# Mutating a minibinder against a DUF1349 protein

A phenylalanine on one of the target's strands is a meeting point for several side chains of the starting binder, a 69-residue miniprotein. The target is a DUF1349 domain-containing protein from Actinomycetes. Every structure and outcome here is predicted by computer, and no binding has been measured.

Target sequence: MSVGFSSTFDAGVLLLWIDERHWAKLCFAYSPRGRPMVVSVVNRGVADDANAFTVDGDSIRLRVSRVGHAIAYHASTDGTTWHLIRYFALDDPARRALTGFEAQSPTGEGCAVTFDEVRFTRDRLADLRDGS

Starting binder: MVLRNVVRIPDLEGVTRAVLFVFGPDGDAVALLEDPDDADYILEAKVRISPPEPGEDRAVITIERRPPR

The two are predicted to dock like this:
């Protein structure tokens, strides 16, 4: 198994942030075996990691949607077919989560993450299953 | 202090306010969008990871706005 230009757990992240103990991440990340993959983490005091799928290439499309009190994570390799990754709520609905972008290289010497074609729309996701 | 991660957002659309976080000397580079209305939203991005370019030896967050029409 070969690792290209990135170190283990290098990641580009769509971050949801309330505080240090309440946050969530939708990640495009390199695994310990060097395979890039989609991963999600939801933290409500204890982090709950879930691997979704490996990606053939150095990019992926990620989407975070707020739907009422819940958050939906989707990913797409082609921009047209969207796969539901996770559907969840953070535990404190009285606290507003910020959403945003993160680059991390916890075991390496850094990485650059480009968040291209960014679209932030005040709109509601129409269909949870296919992300349309 | 040298921060090693770079966040690039070449074409930011639909955002009017943002908050920038840097999580310490070895920390992540983070840009957060402020949502003052507590309303439903969709945030979508194409995410690509690459090695830092020469001269990117500290955390840099580059945000470009789409030119007005």
């Amino acid at each position: 198994m070969s690792v290209g230009f990135s170190s283990t757990f290098d990641a580009g992240v769509l971050l949801l942030w309330i505080d240090e103990r309440h946050w969530a991440k939708l990640c495009f990340a390199y695994s310990p075996r060097g395979r890039p993959m989609v991963v999600s983490v939801v933290n409500r005091g204890v982090a709950d990691d879930a691997n979704a799928f490996t990606v053939d290439g150095d990019s992926i499309r990620l989407r975070v949607s707020r739907v009422g009190h819940a958050i939906a994570y989707h990913a797409s390799t082609d921009g047209t077919t969207w796969h539901l990754i996770r559907y969840f709520a953070l535990d404190d609905p009285a606290r507003r989560a910020l959403t945003g972008f993160e680059a991390q290289s916890p075991t390496g010497e850094g990485c650059a993450v480009t968040f291209d074609e960014v679209r932030f729309t005040r709109d509601r996701l129409a269909d949870l299953r296919d992300g349309s | 202090m040298v921060l090693r991660n770079v966040v690039r957002i070449p074409d930011l659309e639909g955002v009017t306010r943002a908050v920038l976080f840097v999580f310490g000397p070895d920390g992540d580079a983070v840009a957060l969008l402020e949502d003052p209305d507590d309303a439903d939203y969709i945030l979508e991005a194409k995410v690509r990871i690459s090695p830092p370019e020469p001269g990117e030896d500290r955390a840099v967050i580059t945000i470009e706005r789409r030119p007005p029409r």

Each variant carries one or two mutations and is compared with the incumbent, the best design so far.

## Isoleucine in place of Val30

Isoleucine at binder position 30 leaves predicted binding essentially unchanged. In the binder's third strand, valine rests against target Glu102, whereas the longer isoleucine only grazes target Phe101. The extra carbon finds little to do, and valine stays.

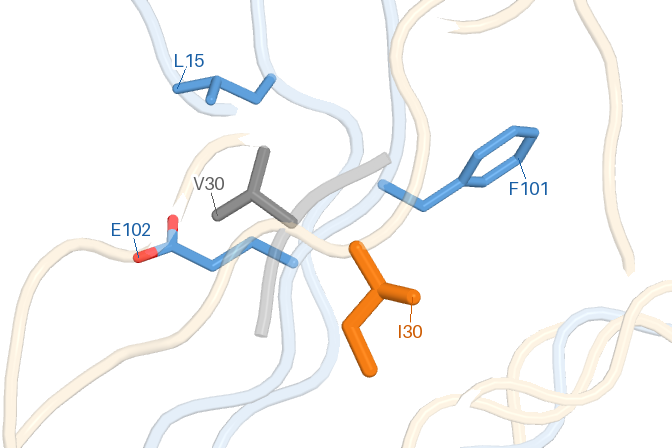
Isoleucine in place of Val30 near target Leu15, Phe101 and Glu102, with the old side chain gray, the new one orange and target residues blue. In every panel, a dashed line is a polar contact in that particular model; a bond that most other predictions lack is treated as absent in the text.

## Lysine in place of Glu13, phenylalanine in place of Lys46

This pair performs about as well as the incumbent in silico. Loop position 13 keeps its backbone hydrogen bond to target Phe120 despite the charge reversal. In the fourth strand, Phe46 removes a positive charge beside target Arg61 and adds contacts with Ser59, Ile60 and Glu117. Losses elsewhere may offset this, and neither mutation is kept.

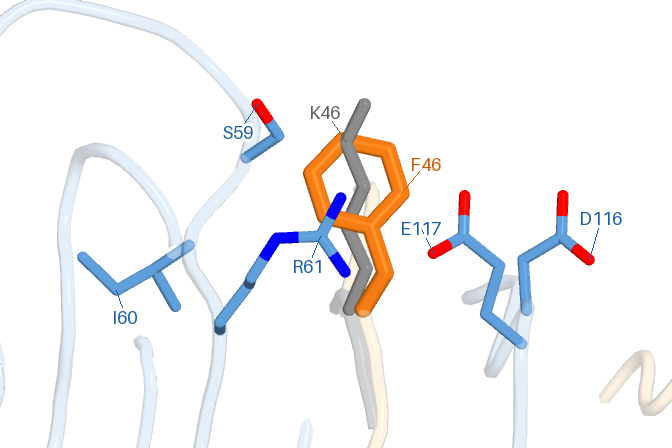
Phenylalanine in place of Lys46, with target Ser59, Ile60, Arg61, Asp116 and Glu117.

## Asparagine in place of Pro36, phenylalanine in place of Pro52

The modelled interface holds level with these two loop mutations. Asn36, like the proline, only brushes the target. Phe52 meets the same target residues as before, Gly110 and Cys111, so its ring gains no new partner. Both prolines remain.

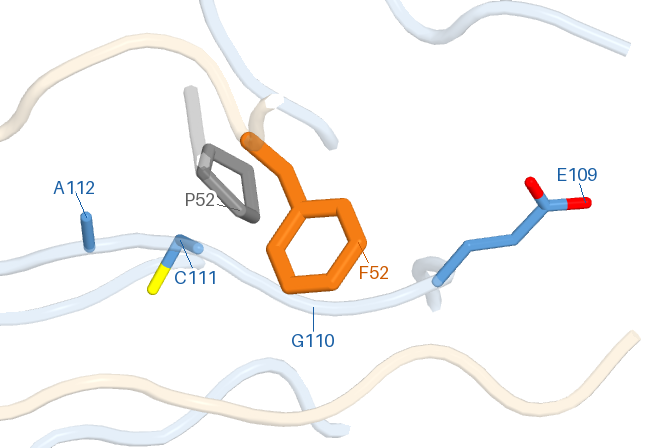
Phenylalanine in place of Pro52, beside target Glu109, Gly110, Cys111 and Ala112.

## Phenylalanine in place of Tyr41, threonine in place of Ile42

Together, these fourth-strand mutations make little predicted difference. Phe41 preserves the ring's contacts with target Arg66, Thr99 and Phe120, though a backbone bond to Asp123 goes. Thr42 trades packing against target Asp123 and Leu125 for a hydrogen bond to Ser65. The incumbent stands.

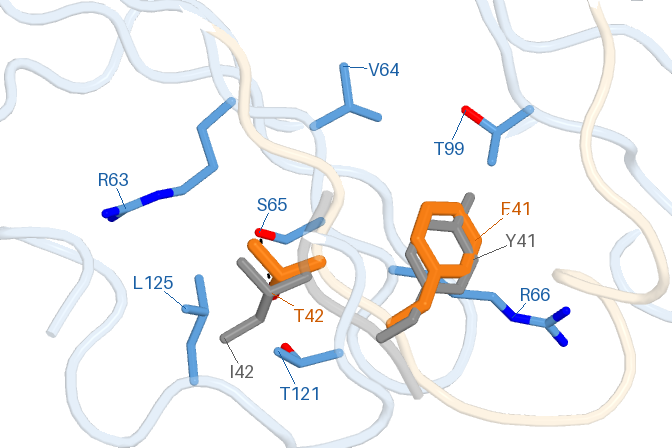
Phenylalanine in place of Tyr41 and threonine in place of Ile42, among target Arg63, Val64, Ser65, Arg66, Thr99, Thr121 and Leu125.

## Tyrosine in place of Ile49

The Tyr49 variant is expected to bind much as the incumbent does. Late in the fourth strand, it keeps target Tyr30 and Cys111 but loses Ala11 and Phe28. Binder Arg48 gains a salt bridge to target Asp116, perhaps compensating. Isoleucine is retained.

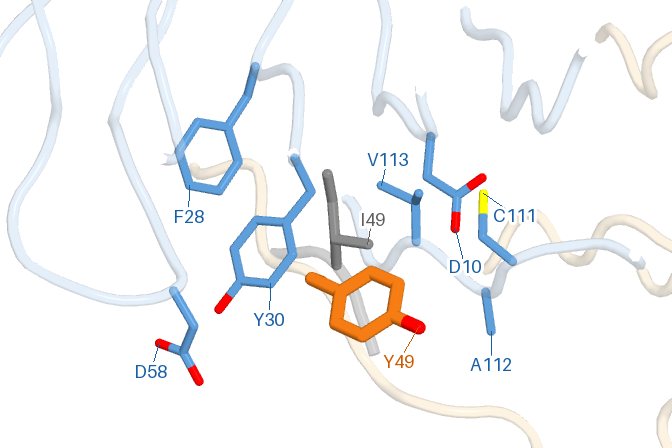
Tyrosine in place of Ile49, with target Asp10, Phe28, Tyr30, Asp58, Cys111, Ala112 and Val113.

## Phenylalanine in place of Glu34

Phenylalanine at position 34 is predicted to strengthen binding greatly. The glutamate, at the end of the third strand, scarcely reaches target Leu98. Its replacement lies against target Thr99 and Phe120 and forms a backbone hydrogen bond with Thr99. Burying a ring beside another ring probably helps anchor the strand, whereas burying a carboxylate would be costly. This variant becomes the incumbent.

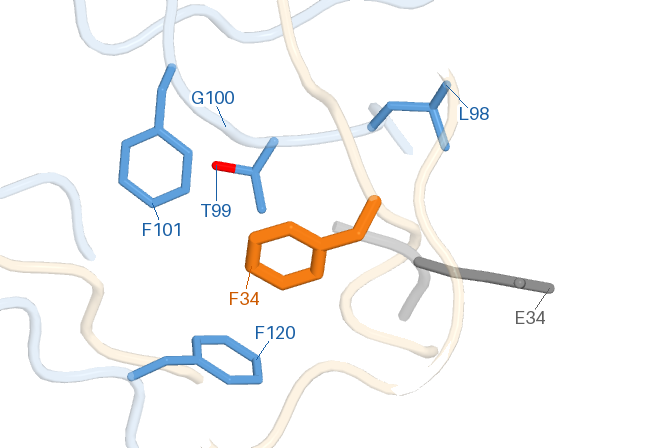
Phenylalanine in place of Glu34, with target Leu98, Thr99, Gly100, Phe101 and Phe120.

## Threonine in place of Phe34

With threonine here, the variant is a far poorer predicted binder. Thr34 touches target Leu98 but loses Phe120 and the backbone bond to Thr99. Threonine is uncharged and suits strands, so the earlier gain seems to need the large hydrophobic side chain, beyond simply removing a charge. Phe34 stays.

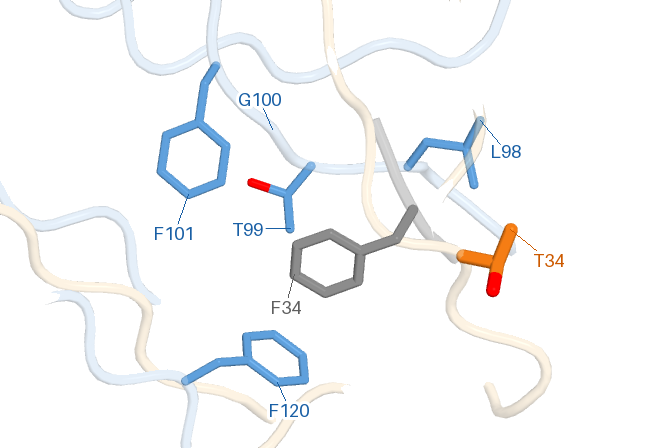
Threonine in place of Phe34, near target Leu98, Thr99, Gly100, Phe101 and Phe120.

## Glutamine in place of Glu44

Glutamine at position 44 has no clear effect in silico. The fourth-strand glutamate forms salt bridges with target Arg63 and Arg119. The similarly shaped amide hydrogen-bonds to Arg63 and preserves the contact with Trp82 and the backbone bond to Arg119. The charge appears dispensable, but glutamate is kept.

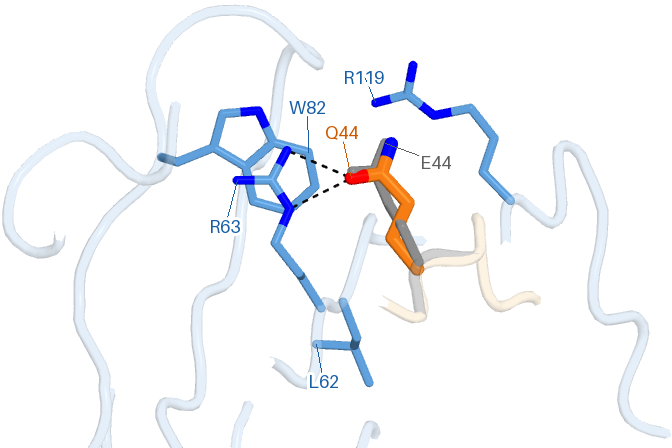
Glutamine in place of Glu44, with target Leu62, Arg63, Trp82 and Arg119.

## Aspartate in place of Pro36

Predicted binding stays about level with Asp36. The loop proline, which now rests on target Thr99 and Phe120, gives way to a salt bridge with Arg66 and backbone bonds to Ala97 and Arg122. The polar gains may merely balance the lost packing, and the mutation is dropped.

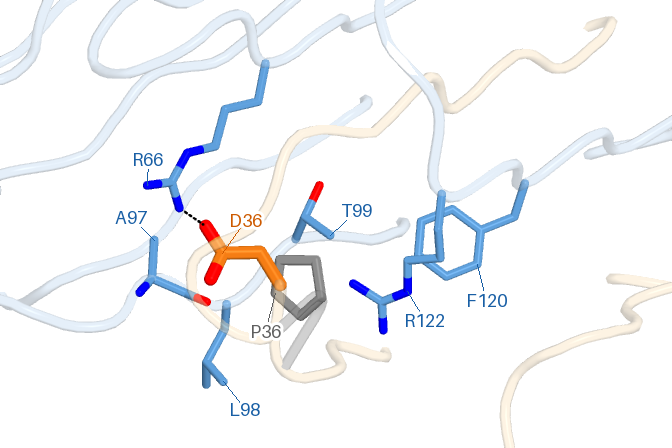
Aspartate in place of Pro36, with target Arg66, Ala97, Leu98, Thr99, Phe120 and Arg122.

## Glutamate in place of Phe21, valine in place of Tyr41

This double mutant outperforms the incumbent in silico and replaces it. Position 21, in the second strand, leaves target Trp17 and Leu98 for Ala112. Val41 keeps target Phe120 and the backbone bond to Arg66 but gives up Thr99.

The interface also reorganizes. The binder's second strand now pairs with the target stretch around Cys111 to Phe115, where its first strand originally lay, and binder Met1 settles against target Leu15 and Trp17. A charge at position 21 may discourage the old hydrophobic arrangement, but neither mutation is tested alone, so the credit cannot be divided.

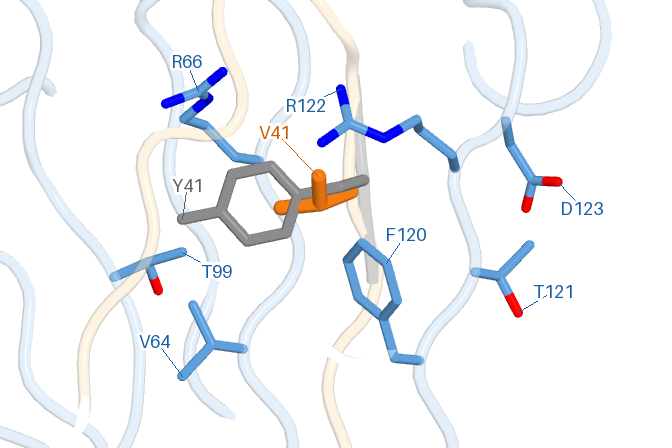
Valine in place of Tyr41, among target Val64, Arg66, Thr99, Phe120, Thr121, Arg122 and Asp123.

## Asparagine in place of Glu13, lysine in place of Phe34

The modelled interface deteriorates sharply with this pair, which is discarded. No reliable bound arrangement emerges, so new contacts cannot be read. Glu13 only skims target Phe120, whereas Phe34 packs against it. Losing the ring is the likelier cause, given the threonine result, though Asn13 may contribute.

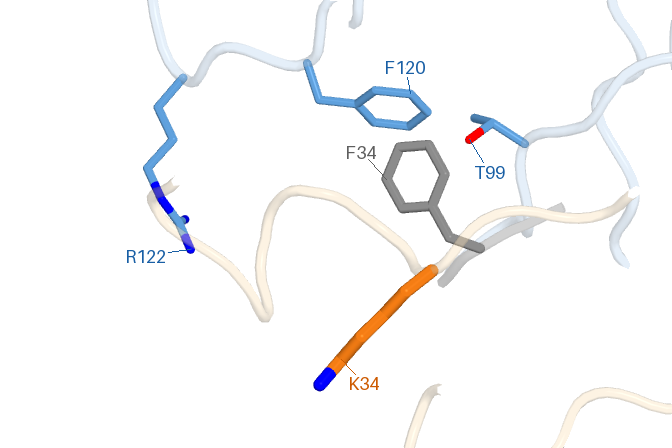
Lysine in place of Phe34, with target Thr99, Phe120 and Arg122.

## Alanine in place of Val22

The Ala22 variant is expected to be a much weaker binder. In the second strand, valine packs against target Ala103 and Gln104 and shares a backbone bond with Cys111. Alanine holds no stable contact, the binder shifts, and its Asn5 returns to those target residues. Valine, which is kept, probably secures the newer pairing through both bulk and its preference for strands.

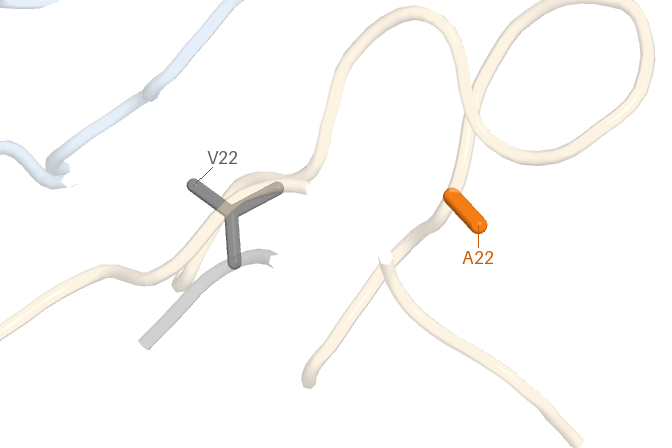
Alanine in place of Val22, with the old binder overlaid on the new pose and no target residue near enough to draw.

## Lysine in place of Ile49

Lysine at position 49 roughly matches the incumbent in silico. Isoleucine touches target Asp10, Ala11, Phe28, Tyr30 and Cys111, while lysine retains only Tyr30, adding a hydrogen bond through the backbone. As with tyrosine, the lost packing seems to matter little. Isoleucine remains.

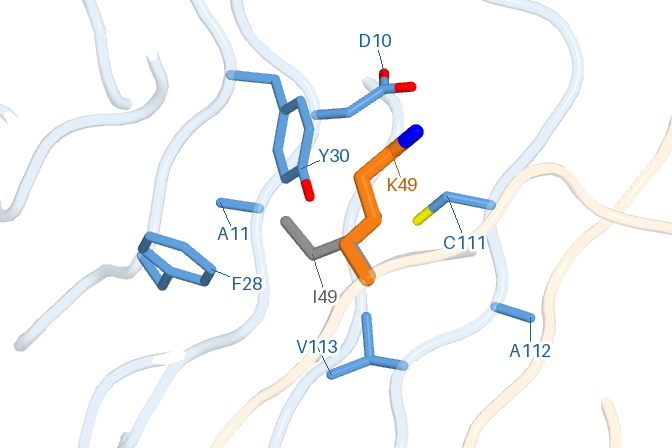
Lysine in place of Ile49, with target Asp10, Ala11, Phe28, Tyr30, Cys111, Ala112 and Val113.

## Serine in place of Ala31, glutamate in place of Ala39

These mutations neither strengthen nor weaken predicted binding appreciably. Third-strand Ser31 turns a packing contact with target Glu102 into a hydrogen bond. Loop residue Glu39 leaves target Arg66 and Arg122 for Gly68, forming no salt bridge. Both alanines stay.

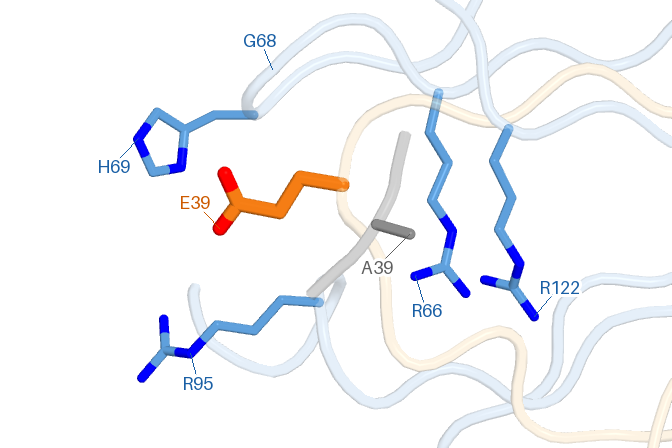
Glutamate in place of Ala39, near target Arg66, Gly68, His69, Arg95 and Arg122.

## Tryptophan in place of Leu12

The Trp12 variant underperforms by a wide margin in silico. The loop leucine fits against target Phe101 and Phe120, but tryptophan finds no lasting contact and the binder moves. The indole is probably too bulky for a spot shared with other binder side chains, and leucine is retained.

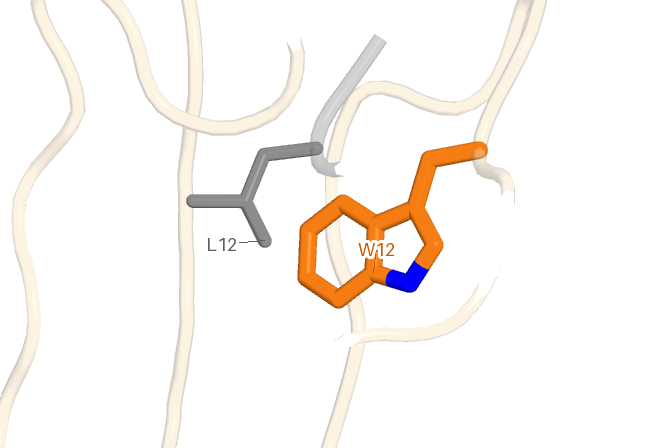
Tryptophan in place of Leu12, with the old binder superimposed on the new pose and no target residue within drawing range.

## Proline in place of Ser50

Proline at position 50 is predicted to weaken binding. Near the end of the fourth strand, serine bonds to the backbone of target Ala112 through both its main chain and its hydroxyl. Proline, with neither an amide hydrogen nor a hydroxyl, loses both bonds, and binder Pro52 lets go of target Gly110 and Cys111. The strand end seems to fray, so serine stays.

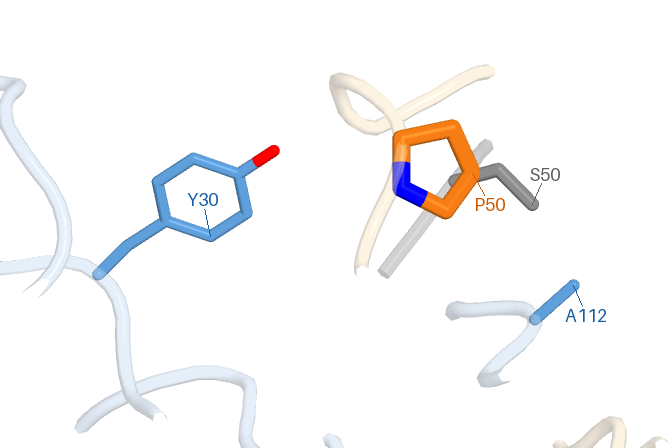
Proline in place of Ser50, beside target Tyr30 and Ala112.

## Leucine in place of Met1, threonine in place of Ser50

This pair yields a much poorer predicted binder and is set aside. The terminal methionine contacts target Leu15, Trp17, Trp23 and Lys25, while leucine makes no persistent contact. Thr50 keeps the main-chain bond to target Ala112 but loses the side-chain one. Methionine's flexible reach may be what is missed, although the two effects cannot be separated.

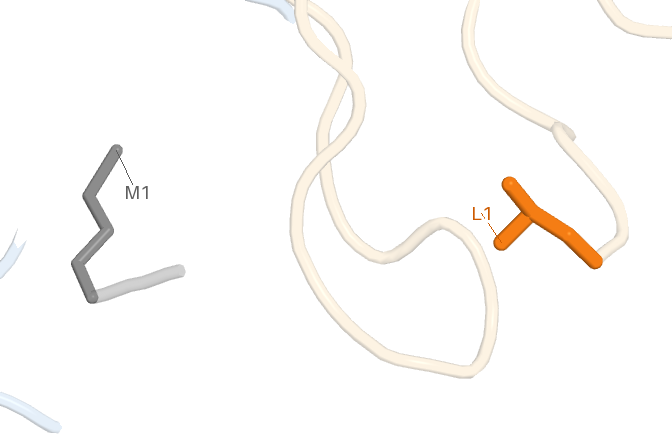
Leucine in place of Met1, with the old binder laid over the new pose and no target residue close enough to show.

## Leucine in place of Ala29

With Leu29, the modelled interface deteriorates markedly. The third-strand alanine sits against target Glu102. Leucine loses that contact, and distant ones go too, including binder Leu12 with target Phe120. There may be room for only a small side chain, though the contacts do not establish why. Alanine is kept.

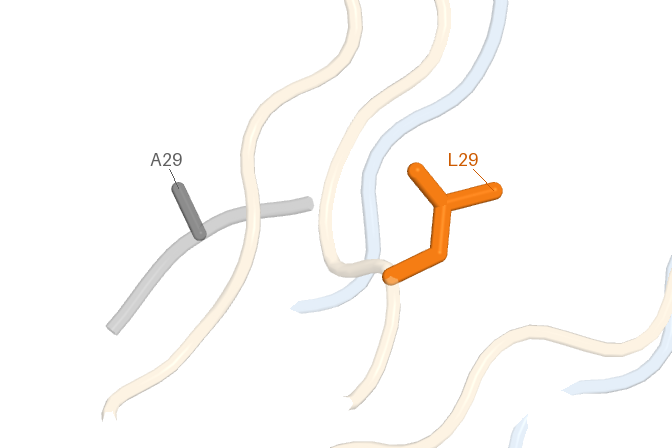
Leucine in place of Ala29, with the old binder overlaid on the new pose and no target residue near enough to appear.

## What this target wants

The best design carries glutamate in place of Phe21, phenylalanine in place of Glu34 and valine in place of Tyr41. It is a far better predicted binder than the start, with a confidently modelled interface.

Final binder: MVLRNVVRIPDLEGVTRAVLEVFGPDGDAVALLFDPDDADVILEAKVRISPPEPGEDRAVITIERRPPR

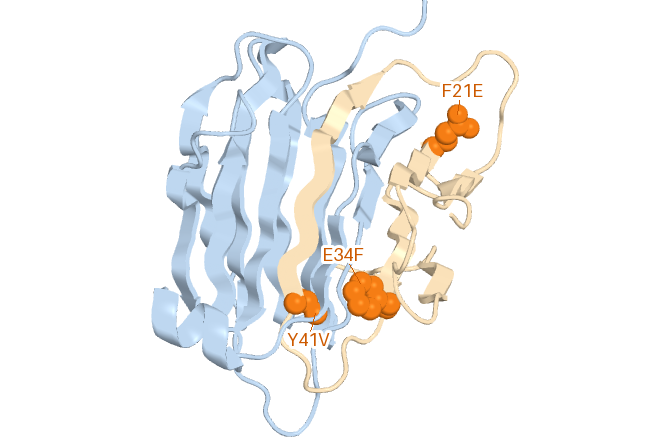
The final complex, with the target pale blue, the binder pale orange and side chains that differ from the start as orange spheres.

The predictions favor a binder that pairs its backbone with the target's strands: its second strand along target Glu109 to Val118, its third along Thr99 to Ala103, and its fourth between Ile60 to Arg66 and Ala112 to Thr121.

The best-supported side chain is a large hydrophobic ring at binder position 34, against target Phe120. The models also prefer leucine at 12 beside target Phe101 and Phe120, valine at 22, alanine at 29 and serine at 50. Glu21 and Val41 are supported only as a pair, and Met1 is tentatively worth keeping against target Leu15 and Trp17.

Positions 36, 44 and 49 tolerate the replacements tried, and added polar contacts bring no clear predicted gain. The predictions argue against small or charged residues at 34, extra bulk at 12 or 29, trimming 22, and proline at 50, where the backbone must pair with the target.